# Nanobody variants against a Mesorhizobium DUF6894 protein

The target was a DUF6894 domain-containing protein from an unclassified Mesorhizobium.

Target sequence: MARFFFDLTENGNVTEDNEGSELPDTETATDEAVKALTEIARETLPHDGNECELAFIIRDEERPIAEAVIRFELRPL

Starting nanobody, numbered sequentially along the chain: QVQLQESGGGLVQPGGSLRLSCAASGFAVSDYLMSWVRQAPGEGREWVSSITPVRGLLYYADSVKGRFTIARDNVKNTLYLLMDSLKSDDTAVYYCARDGYDGEFDSWGQGTQVTVSS

The predicted pose of the binder on its target:
Amino acid sequence: MARFFFDLTENGNVTEDNEGSELPDTETATDEAVKALTEIARETLPHDGNECELAFIIRDEERPIAEAVIRFELRPL
Amino acid sequence: QVQLQESGGGLVQPGGSLRLSCAASGFAVSDYLMSWVRQAPGEGREWVSSITPVRGLLYYADSVKGRFTIARDNVKNTLYLLMDSLKSDDTAVYYCARDGYDGEFDSWGQGTQVTVSS
Repeated sequence: MARFFFDLTENGNVTEDNEGSELPDTETATDEAVKALTEIARETLPHDGNECELAFIIRDEERPIAEAVIRFELRPL
Repeated sequence: QVQLQESGGGLVQPGGSLRLSCAASGFAVSDYLMSWVRQAPGEGREWVSSITPVRGLLYYADSVKGRFTIARDNVKNTLYLLMDSLKSDDTAVYYCARDGYDGEFDSWGQGTQVTVSS
């Protein structure tokens, strides 16, 4: 078990996770971040115009260890 | 294929400045969490700074905040560490490292020596 922090970025705006979550390992932390990010994307992307970037920065107590990113782009034909 | 080569270390007086460079090949530095890690004589490795993929968010260890700056040049595919107000405690071999997304670095260079003379 370790404590992981999930900072959300939305088009460059960062919301820091100051609470953290106890999870077994990095693989579980990255899986949870991806799941959460896809749910945020479902609620956010239809209303954000023609491009958007959502990301979680996953940190342990020392340093950043991973990033999960969703990028959306609606291109005219 | 993946290669990281640090340079720019040297001997400097306390209060001085240095710029370290890390030339990368075999991958784009903008696609990975990139870090500087240092190792002083007789000590374990200490994380110094990281820059995130794409967005380039910057993170620093408390011991270097306000004195060191990490930067990335995506055209030259190079990572930098700008070190100001150097202290004797900053004496170490500095490594450029690529994160493997499992909490472990999967690649790093041979390091460059920084010595802050007393």

All structures and changes in binding described here were predicted by computation, and none was measured.

## 1. Thr52→Arg/Asp99→Ser

The first variant changed the nanobody's Thr52 in CDR2 and Asp99 in CDR3. The starting design, which served as the current lead, could not be placed reliably on the target, so its contacts were unknown. The variant was expected to be a weaker binder. Its placement was also uncertain, leaving no contacts to explain the loss.

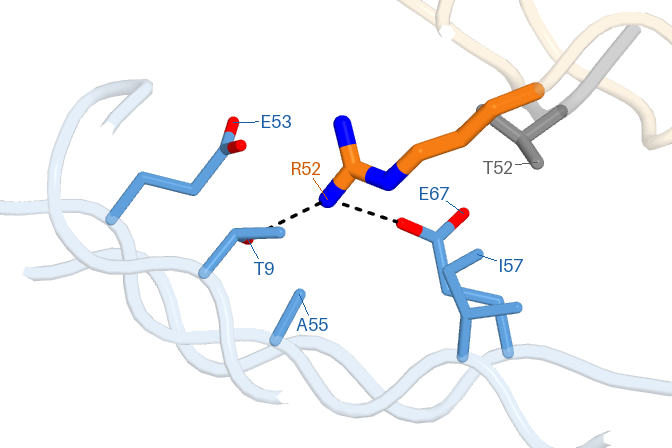
Thr52→Arg near target Thr9, Glu53, Ile57 and Glu67, with the old side chain in gray, the new one in orange and target residues in blue. Only one of the repeated predictions is pictured each time, with dashes for its possible hydrogen bonds; the text goes by what most predictions agree on, which may be fewer bonds.

## 2. Asp102→Gln/Phe105→Trp

Two CDR3 edits removed a charge at 102 and enlarged the aromatic side chain at 105, both positions without known partners. Predicted binding was about the same as for the current lead. No dependable pose emerged, and neither edit was kept.

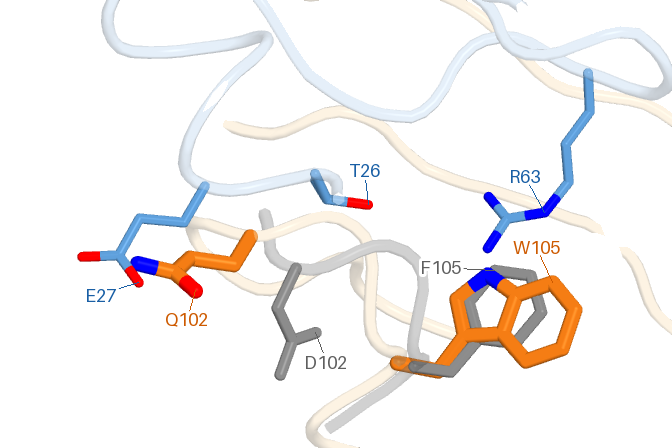
Asp102→Gln/Phe105→Trp with target Thr26, Glu27 and Arg63.

## 3. Val54→Asp/Arg55→His/Phe105→Gln

This variant altered Val54 and Arg55 in CDR2 and Phe105 in CDR3, whose contacts were undefined. It was expected to bind about as well as the current lead, which was retained.

The variant did have a defined pose. Asp54 formed a salt bridge with target Arg71 but lay near the acidic target residues Glu53 and Glu67. His55 rested against target Gly12 and Glu53, hydrogen bonding to the latter, while Gln105 grazed target Arg63. Charge repulsion may have offset the favorable contacts.

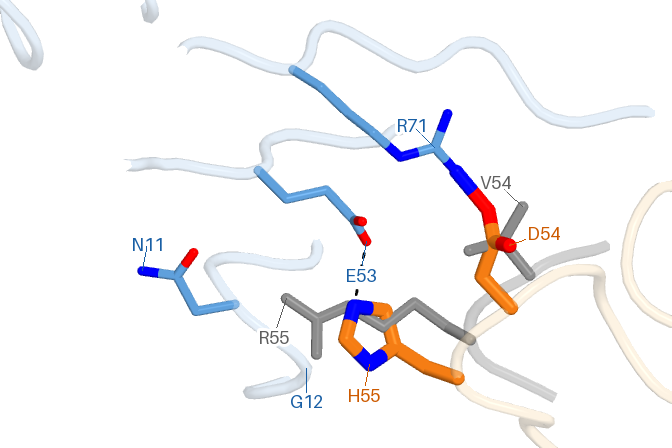
Val54→Asp/Arg55→His with target Asn11, Gly12, Glu53 and Arg71.

## 4. Asp102→Ser

Asp102 in CDR3, with no assigned partner, became a small, neutral serine. Expected binding was essentially unchanged, and the edit was set aside. The pose stayed unresolved, but the result suggested that removing this charge was not enough to help.

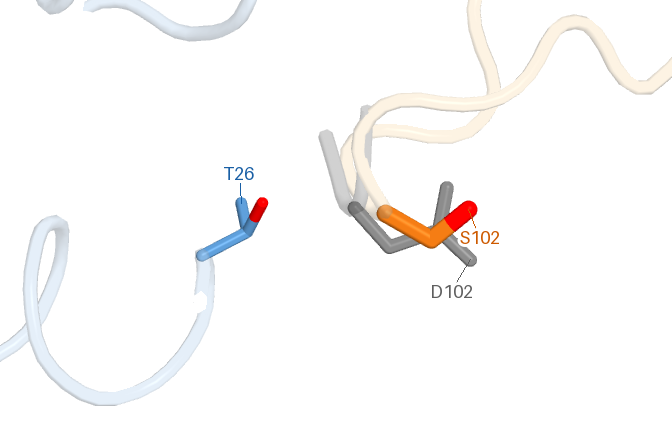
Asp102→Ser beside target Thr26.

## 5. Thr52→Asp/Phe105→His

An acid replaced Thr52 in CDR2, and a more polar ring replaced Phe105 in CDR3. Neither original residue had known contacts. The pair was expected to give a weaker binder than the current lead, and no reliable pose showed why. Both charges had now accompanied losses at 52, hinting at a preference for a neutral residue, although neither was tested alone.

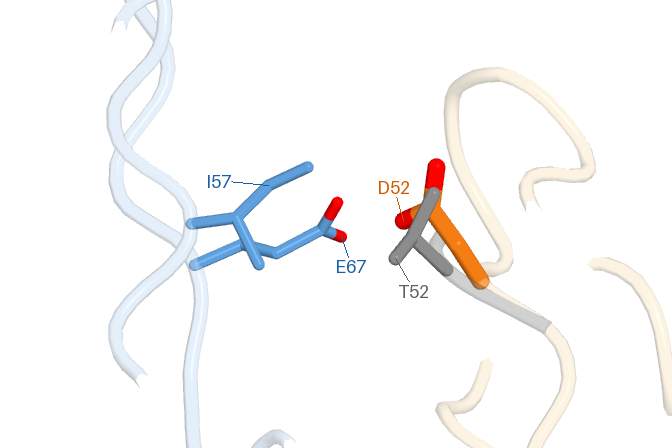
Thr52→Asp with target Ile57 and Glu67.

## 6. Ser50→Asn/Tyr59→Arg/Phe105→Met

These edits enlarged Ser50 and put a positive charge in place of Tyr59 in CDR2, and removed the ring of Phe105 in CDR3. What the old residues touched was uncertain. Relative to the current lead, a weaker binder was expected. The variant could not be positioned with confidence, and the loss could not be assigned to one edit.

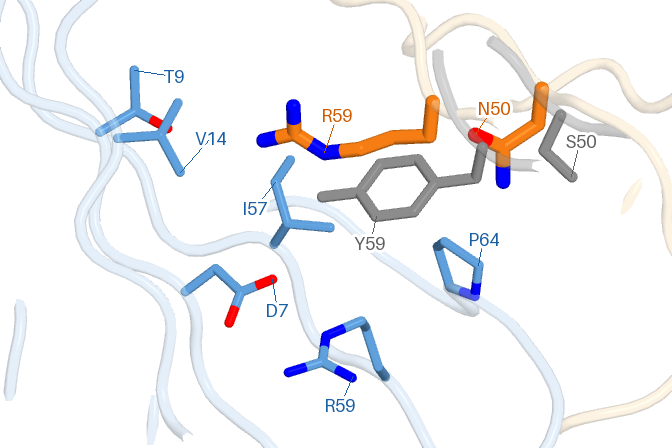
The nanobody's Ser50→Asn/Tyr59→Arg with target Asp7, Ile57, Arg59 and Pro64.

## 7. Ser50→Trp/Pro53→Gln

In CDR2, at two sites with undetermined contacts, a bulky tryptophan replaced Ser50 and glutamine replaced Pro53. This variant was expected to be a weaker binder than the current lead. Crowding at 50 or a looser loop without proline could have been responsible, but there was no trustworthy pose to support either explanation.

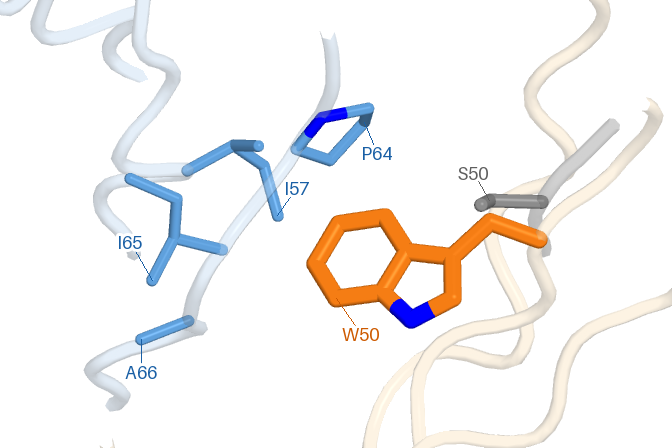
Ser50→Trp with target Ile57, Pro64, Ile65 and Ala66.

## 8. Tyr59→Ala

A single edit cut the side chain of CDR2 Tyr59, whose partners were unresolved, back to a methyl group. The expected result was a weaker binder than the current lead. Although the pose remained uncertain, the loss suggested that tyrosine supplied packing or hydrogen bonding that alanine could not.

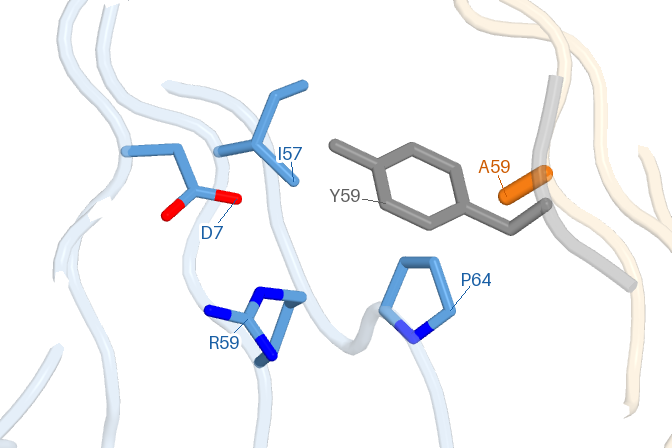
The nanobody's Tyr59→Ala with target Asp7, Ile57, Arg59 and Pro64.

## 9. Tyr59→Thr/Asp99→Glu

Tyr59 in CDR2 became threonine, and the acidic side chain at 99 in CDR3 was lengthened. Neither had established contacts beforehand. The variant was expected to be neither a stronger nor a weaker binder than the current lead, and it was not adopted.

Thr59 packed against target Pro64, while Glu99 formed a salt bridge with target Arg63 and lay against target Ile65. Threonine may have preserved more useful contact than alanine, or Glu99 may have compensated for the missing ring.

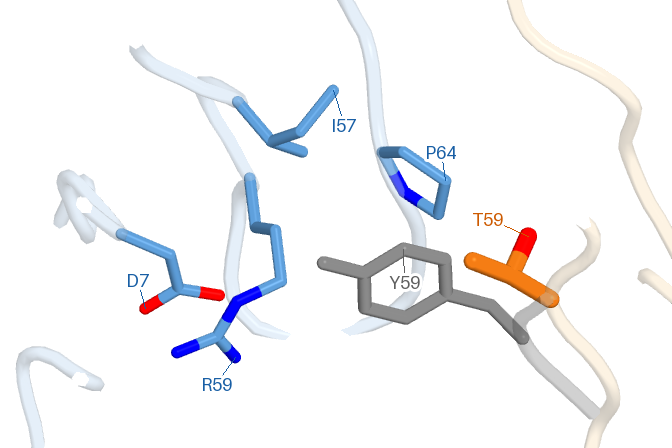
The nanobody's Tyr59→Thr with target Asp7, Ile57, Arg59 and Pro64.

## 10. Val29→Ile

Val29 in CDR1, which had no known target contact, was extended by one carbon. Predicted binding stayed level with the current lead, and the edit was not retained. The pose was still uncertain, so contacts offered no explanation, though the substitution was chemically mild.

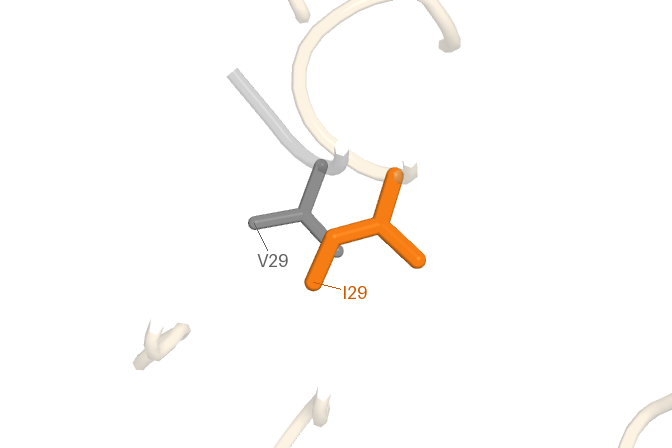
Val29→Ile, with no target residue near enough to be drawn.

## 11. Ser50→Asp/Leu57→Ile

Two CDR2 residues with undefined contacts were changed, with Ser50 gaining a negative charge and Leu57 becoming its β-branched isomer. Together, the edits were expected to make a weaker binder than the current lead. No reliable pose accounted for this. Every larger replacement for Ser50 had accompanied a loss, consistent with limited room there, but each came with other edits.

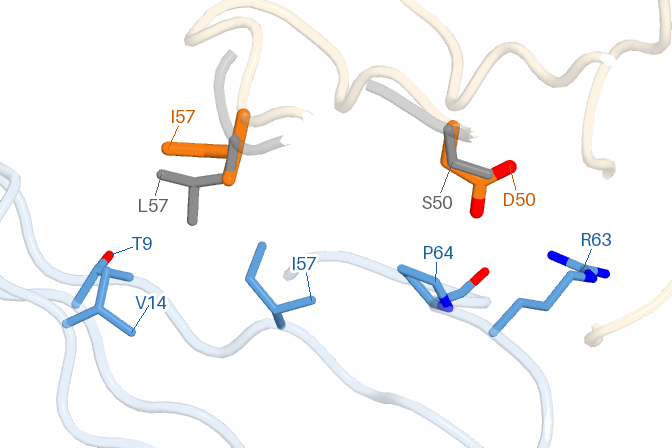
The nanobody's Ser50→Asp/Leu57→Ile with target Val14, Ile57, Arg63 and Pro64.

## 12. Ser35→Asp/Asp102→Ala

This variant added an acid at 35 in CDR1 and removed one at 102 in CDR3, where the original contacts were unknown. It was expected to be a stronger binder and became the current lead.

The nanobody now had a defined pose, with Asp35 forming a salt bridge to target Arg63 and Ala102 resting against Thr26 in a target helix. Pairing an acid with this loop arginine plausibly helped anchor the complex, although neither edit was tested separately.

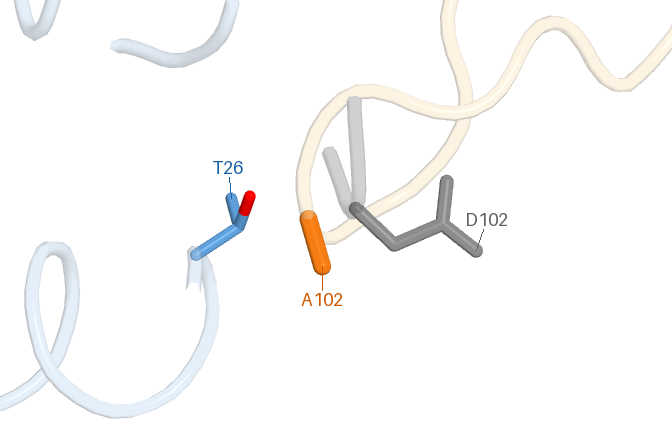
Asp102→Ala beside target Thr26.

## 13. Asp99→Val

In the current lead, CDR3 Asp99 also formed a salt bridge with target Arg63. Replacing it with valine left expected binding about the same, so the lead stood.

Val99 only brushed target Arg63 and Ile65, and Ala102 lost its packing against target Thr26. The salt bridge from 99 therefore seemed dispensable, perhaps because the nanobody's Asp35 already paired with the same arginine.

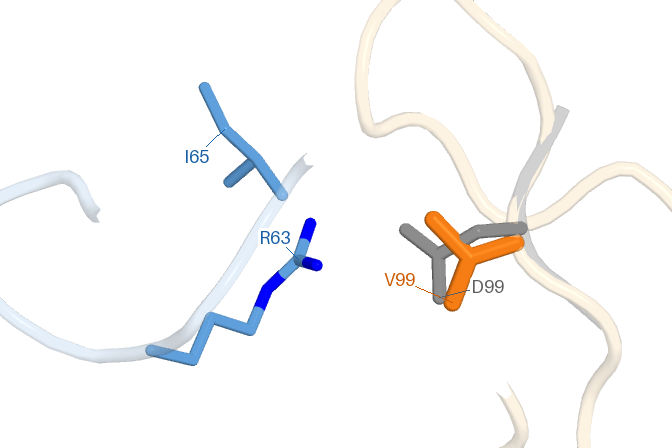
Asp99→Val with target Arg63 and Ile65.

## 14. Arg55→Thr

Arg55 in CDR2 lay against target Gly12 and formed a salt bridge with target Glu53. With threonine in its place, the nanobody was expected to be a much stronger binder, and this variant became the current lead.

Thr55 made both backbone and side-chain hydrogen bonds with Glu67 in a target strand. Elsewhere in CDR2, Leu57 gained packing against target Val14, and Tyr59 gained a hydrogen bond to target Asp7. The short, polar side chain probably let the loop settle more closely against the target's strands, outweighing the lost salt bridge.

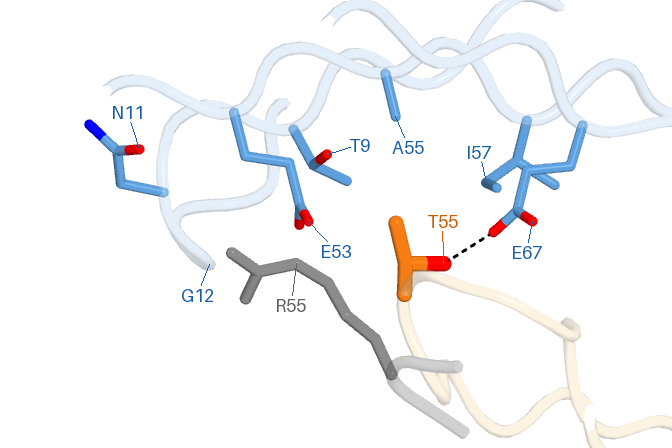
Arg55→Thr with target Thr9, Gly12, Glu53 and Glu67.

## 15. Val54→Lys/Asp99→Val

Val54 in CDR2 made a backbone hydrogen bond to target Glu67 and packed against both that residue and target Val69, while Asp99 in CDR3 paired with target Arg63. Changing them to lysine and valine, respectively, gave a binder expected to be comparable to the current lead, which was kept.

Lys54 preserved the backbone bond and the Val69 contact but sat near the positive charge of target Arg71. Val99 made only glancing contact with target Arg63 and Ile65. Position 54 may have tolerated the change because part of its contribution came through the backbone.

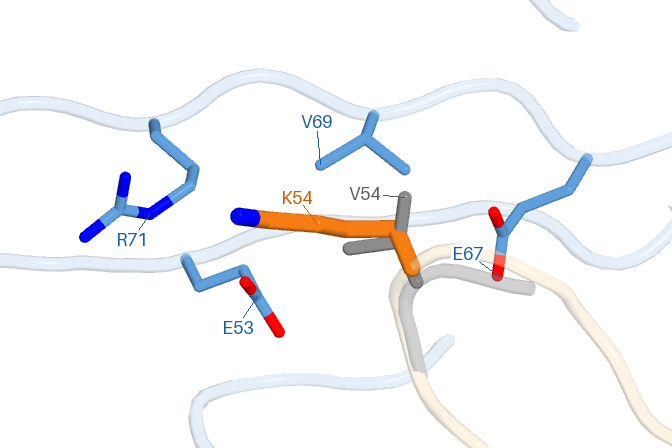
Val54→Lys with target Glu53, Glu67, Val69 and Arg71.

## 16. Leu33→Ile/Asp99→Val/Ala102→Asp

Before these edits, CDR1 Leu33 lay against target Pro64 and Ile65. In CDR3, Asp99 formed its salt bridge with target Arg63, and Ala102 by now only grazed target Thr26. A stronger binder was expected from the combination, and all three edits passed into the current lead.

Ile33 kept leucine's contacts and also reached target Ala66. Val99 packed against target Ile65, and Asp102 remained marginal to the interface. The two β-branched residues may together have fitted this nonpolar stretch better, since Asp99→Val alone had made little difference in an earlier lead. Their separate shares of the gain were unresolved.

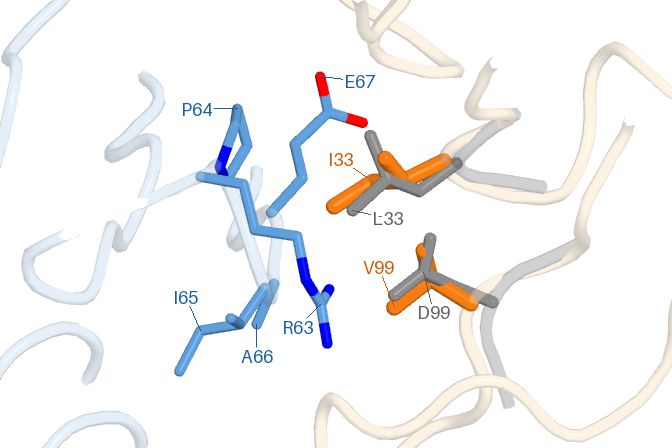
Leu33→Ile/Asp99→Val with target Arg63, Pro64, Ile65 and Ala66.

## 17. Pro53→Lys/Leu57→Lys/Val99→Ile

Lysines replaced two CDR2 residues: Pro53, which rested on target Glu67, and Leu57, which contacted target Val14 and Ile57. In CDR3, isoleucine replaced Val99, which packed against target Ile65. The variant was expected to be a much weaker binder than the current lead and was discarded.

Lys53 made a backbone hydrogen bond to target Glu67, Lys57 retained only the Val14 contact, and Ile99 scarcely reached target Arg63 and Ile65. Thr55 gained packing against target Thr9, but Ile33 lost its packing on target Pro64, and target Glu67 lost its hydrogen bond with Thr52 and its packing with Val54. These scattered changes suggested a shifted interface, possibly from placing a charge on a hydrophobic patch or loosening the loop, though no single edit could be blamed.

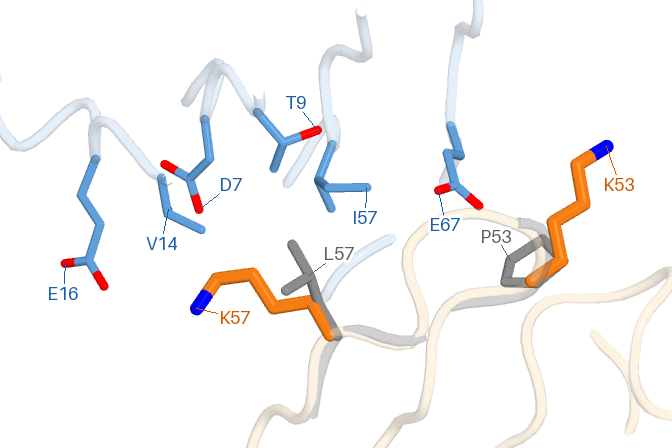
The nanobody's Pro53→Lys/Leu57→Lys with target Thr9, Val14, Ile57 and Glu67.

## The final design and what the target favors

Variant 16 was the best overall and was expected to be a much stronger binder than the start, with a confidently predicted interface. It carried Leu33→Ile/Ser35→Asp/Arg55→Thr/Asp99→Val, position 102 having returned to aspartate.

Final sequence: QVQLQESGGGLVQPGGSLRLSCAASGFAVSDYIMDWVRQAPGEGREWVSSITPVTGLLYYADSVKGRFTIARDNVKNTLYLLMDSLKSDDTAVYYCARVGYDGEFDSWGQGTQVTVSS

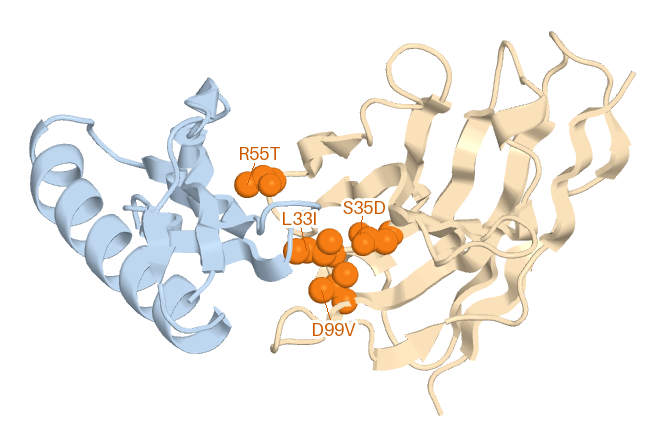
The final complex, with the target in pale blue, the nanobody in pale orange and side chains that differ from the start as orange spheres.

The predictions favored a CDR2 that met the target's strands with compact hydrogen-bonding residues and hydrophobic packing. Thr52, Thr55 and the backbone at Val54 bonded to target Glu67, with Pro53 packed alongside. Threonine at 55 had the clearest support, giving a large predicted gain on its own. Leu57 covered target Val14 and Ile57, while Tyr59 bonded to target Asp7 and lay against target Ile57, Arg59 and Pro64.

Along target residues 62 to 66, the favored arrangement was an acid among nonpolar side chains. Asp35 paired with target Arg63, which also contacted framework Trp47, Phe105 and the Gly103 backbone. Ile33 and Val99 shared target Ile65, and the small Ser50 sat against target Pro64. Nanobody positions 29 and 102 mattered little among the residues tried.

The predictions argued against arginine at 55 and alanine at 59 in the nanobody. Less certainly, because those edits came in combinations, they also disfavored larger residues at 50, either charge at 52, and lysines at 53 and 57.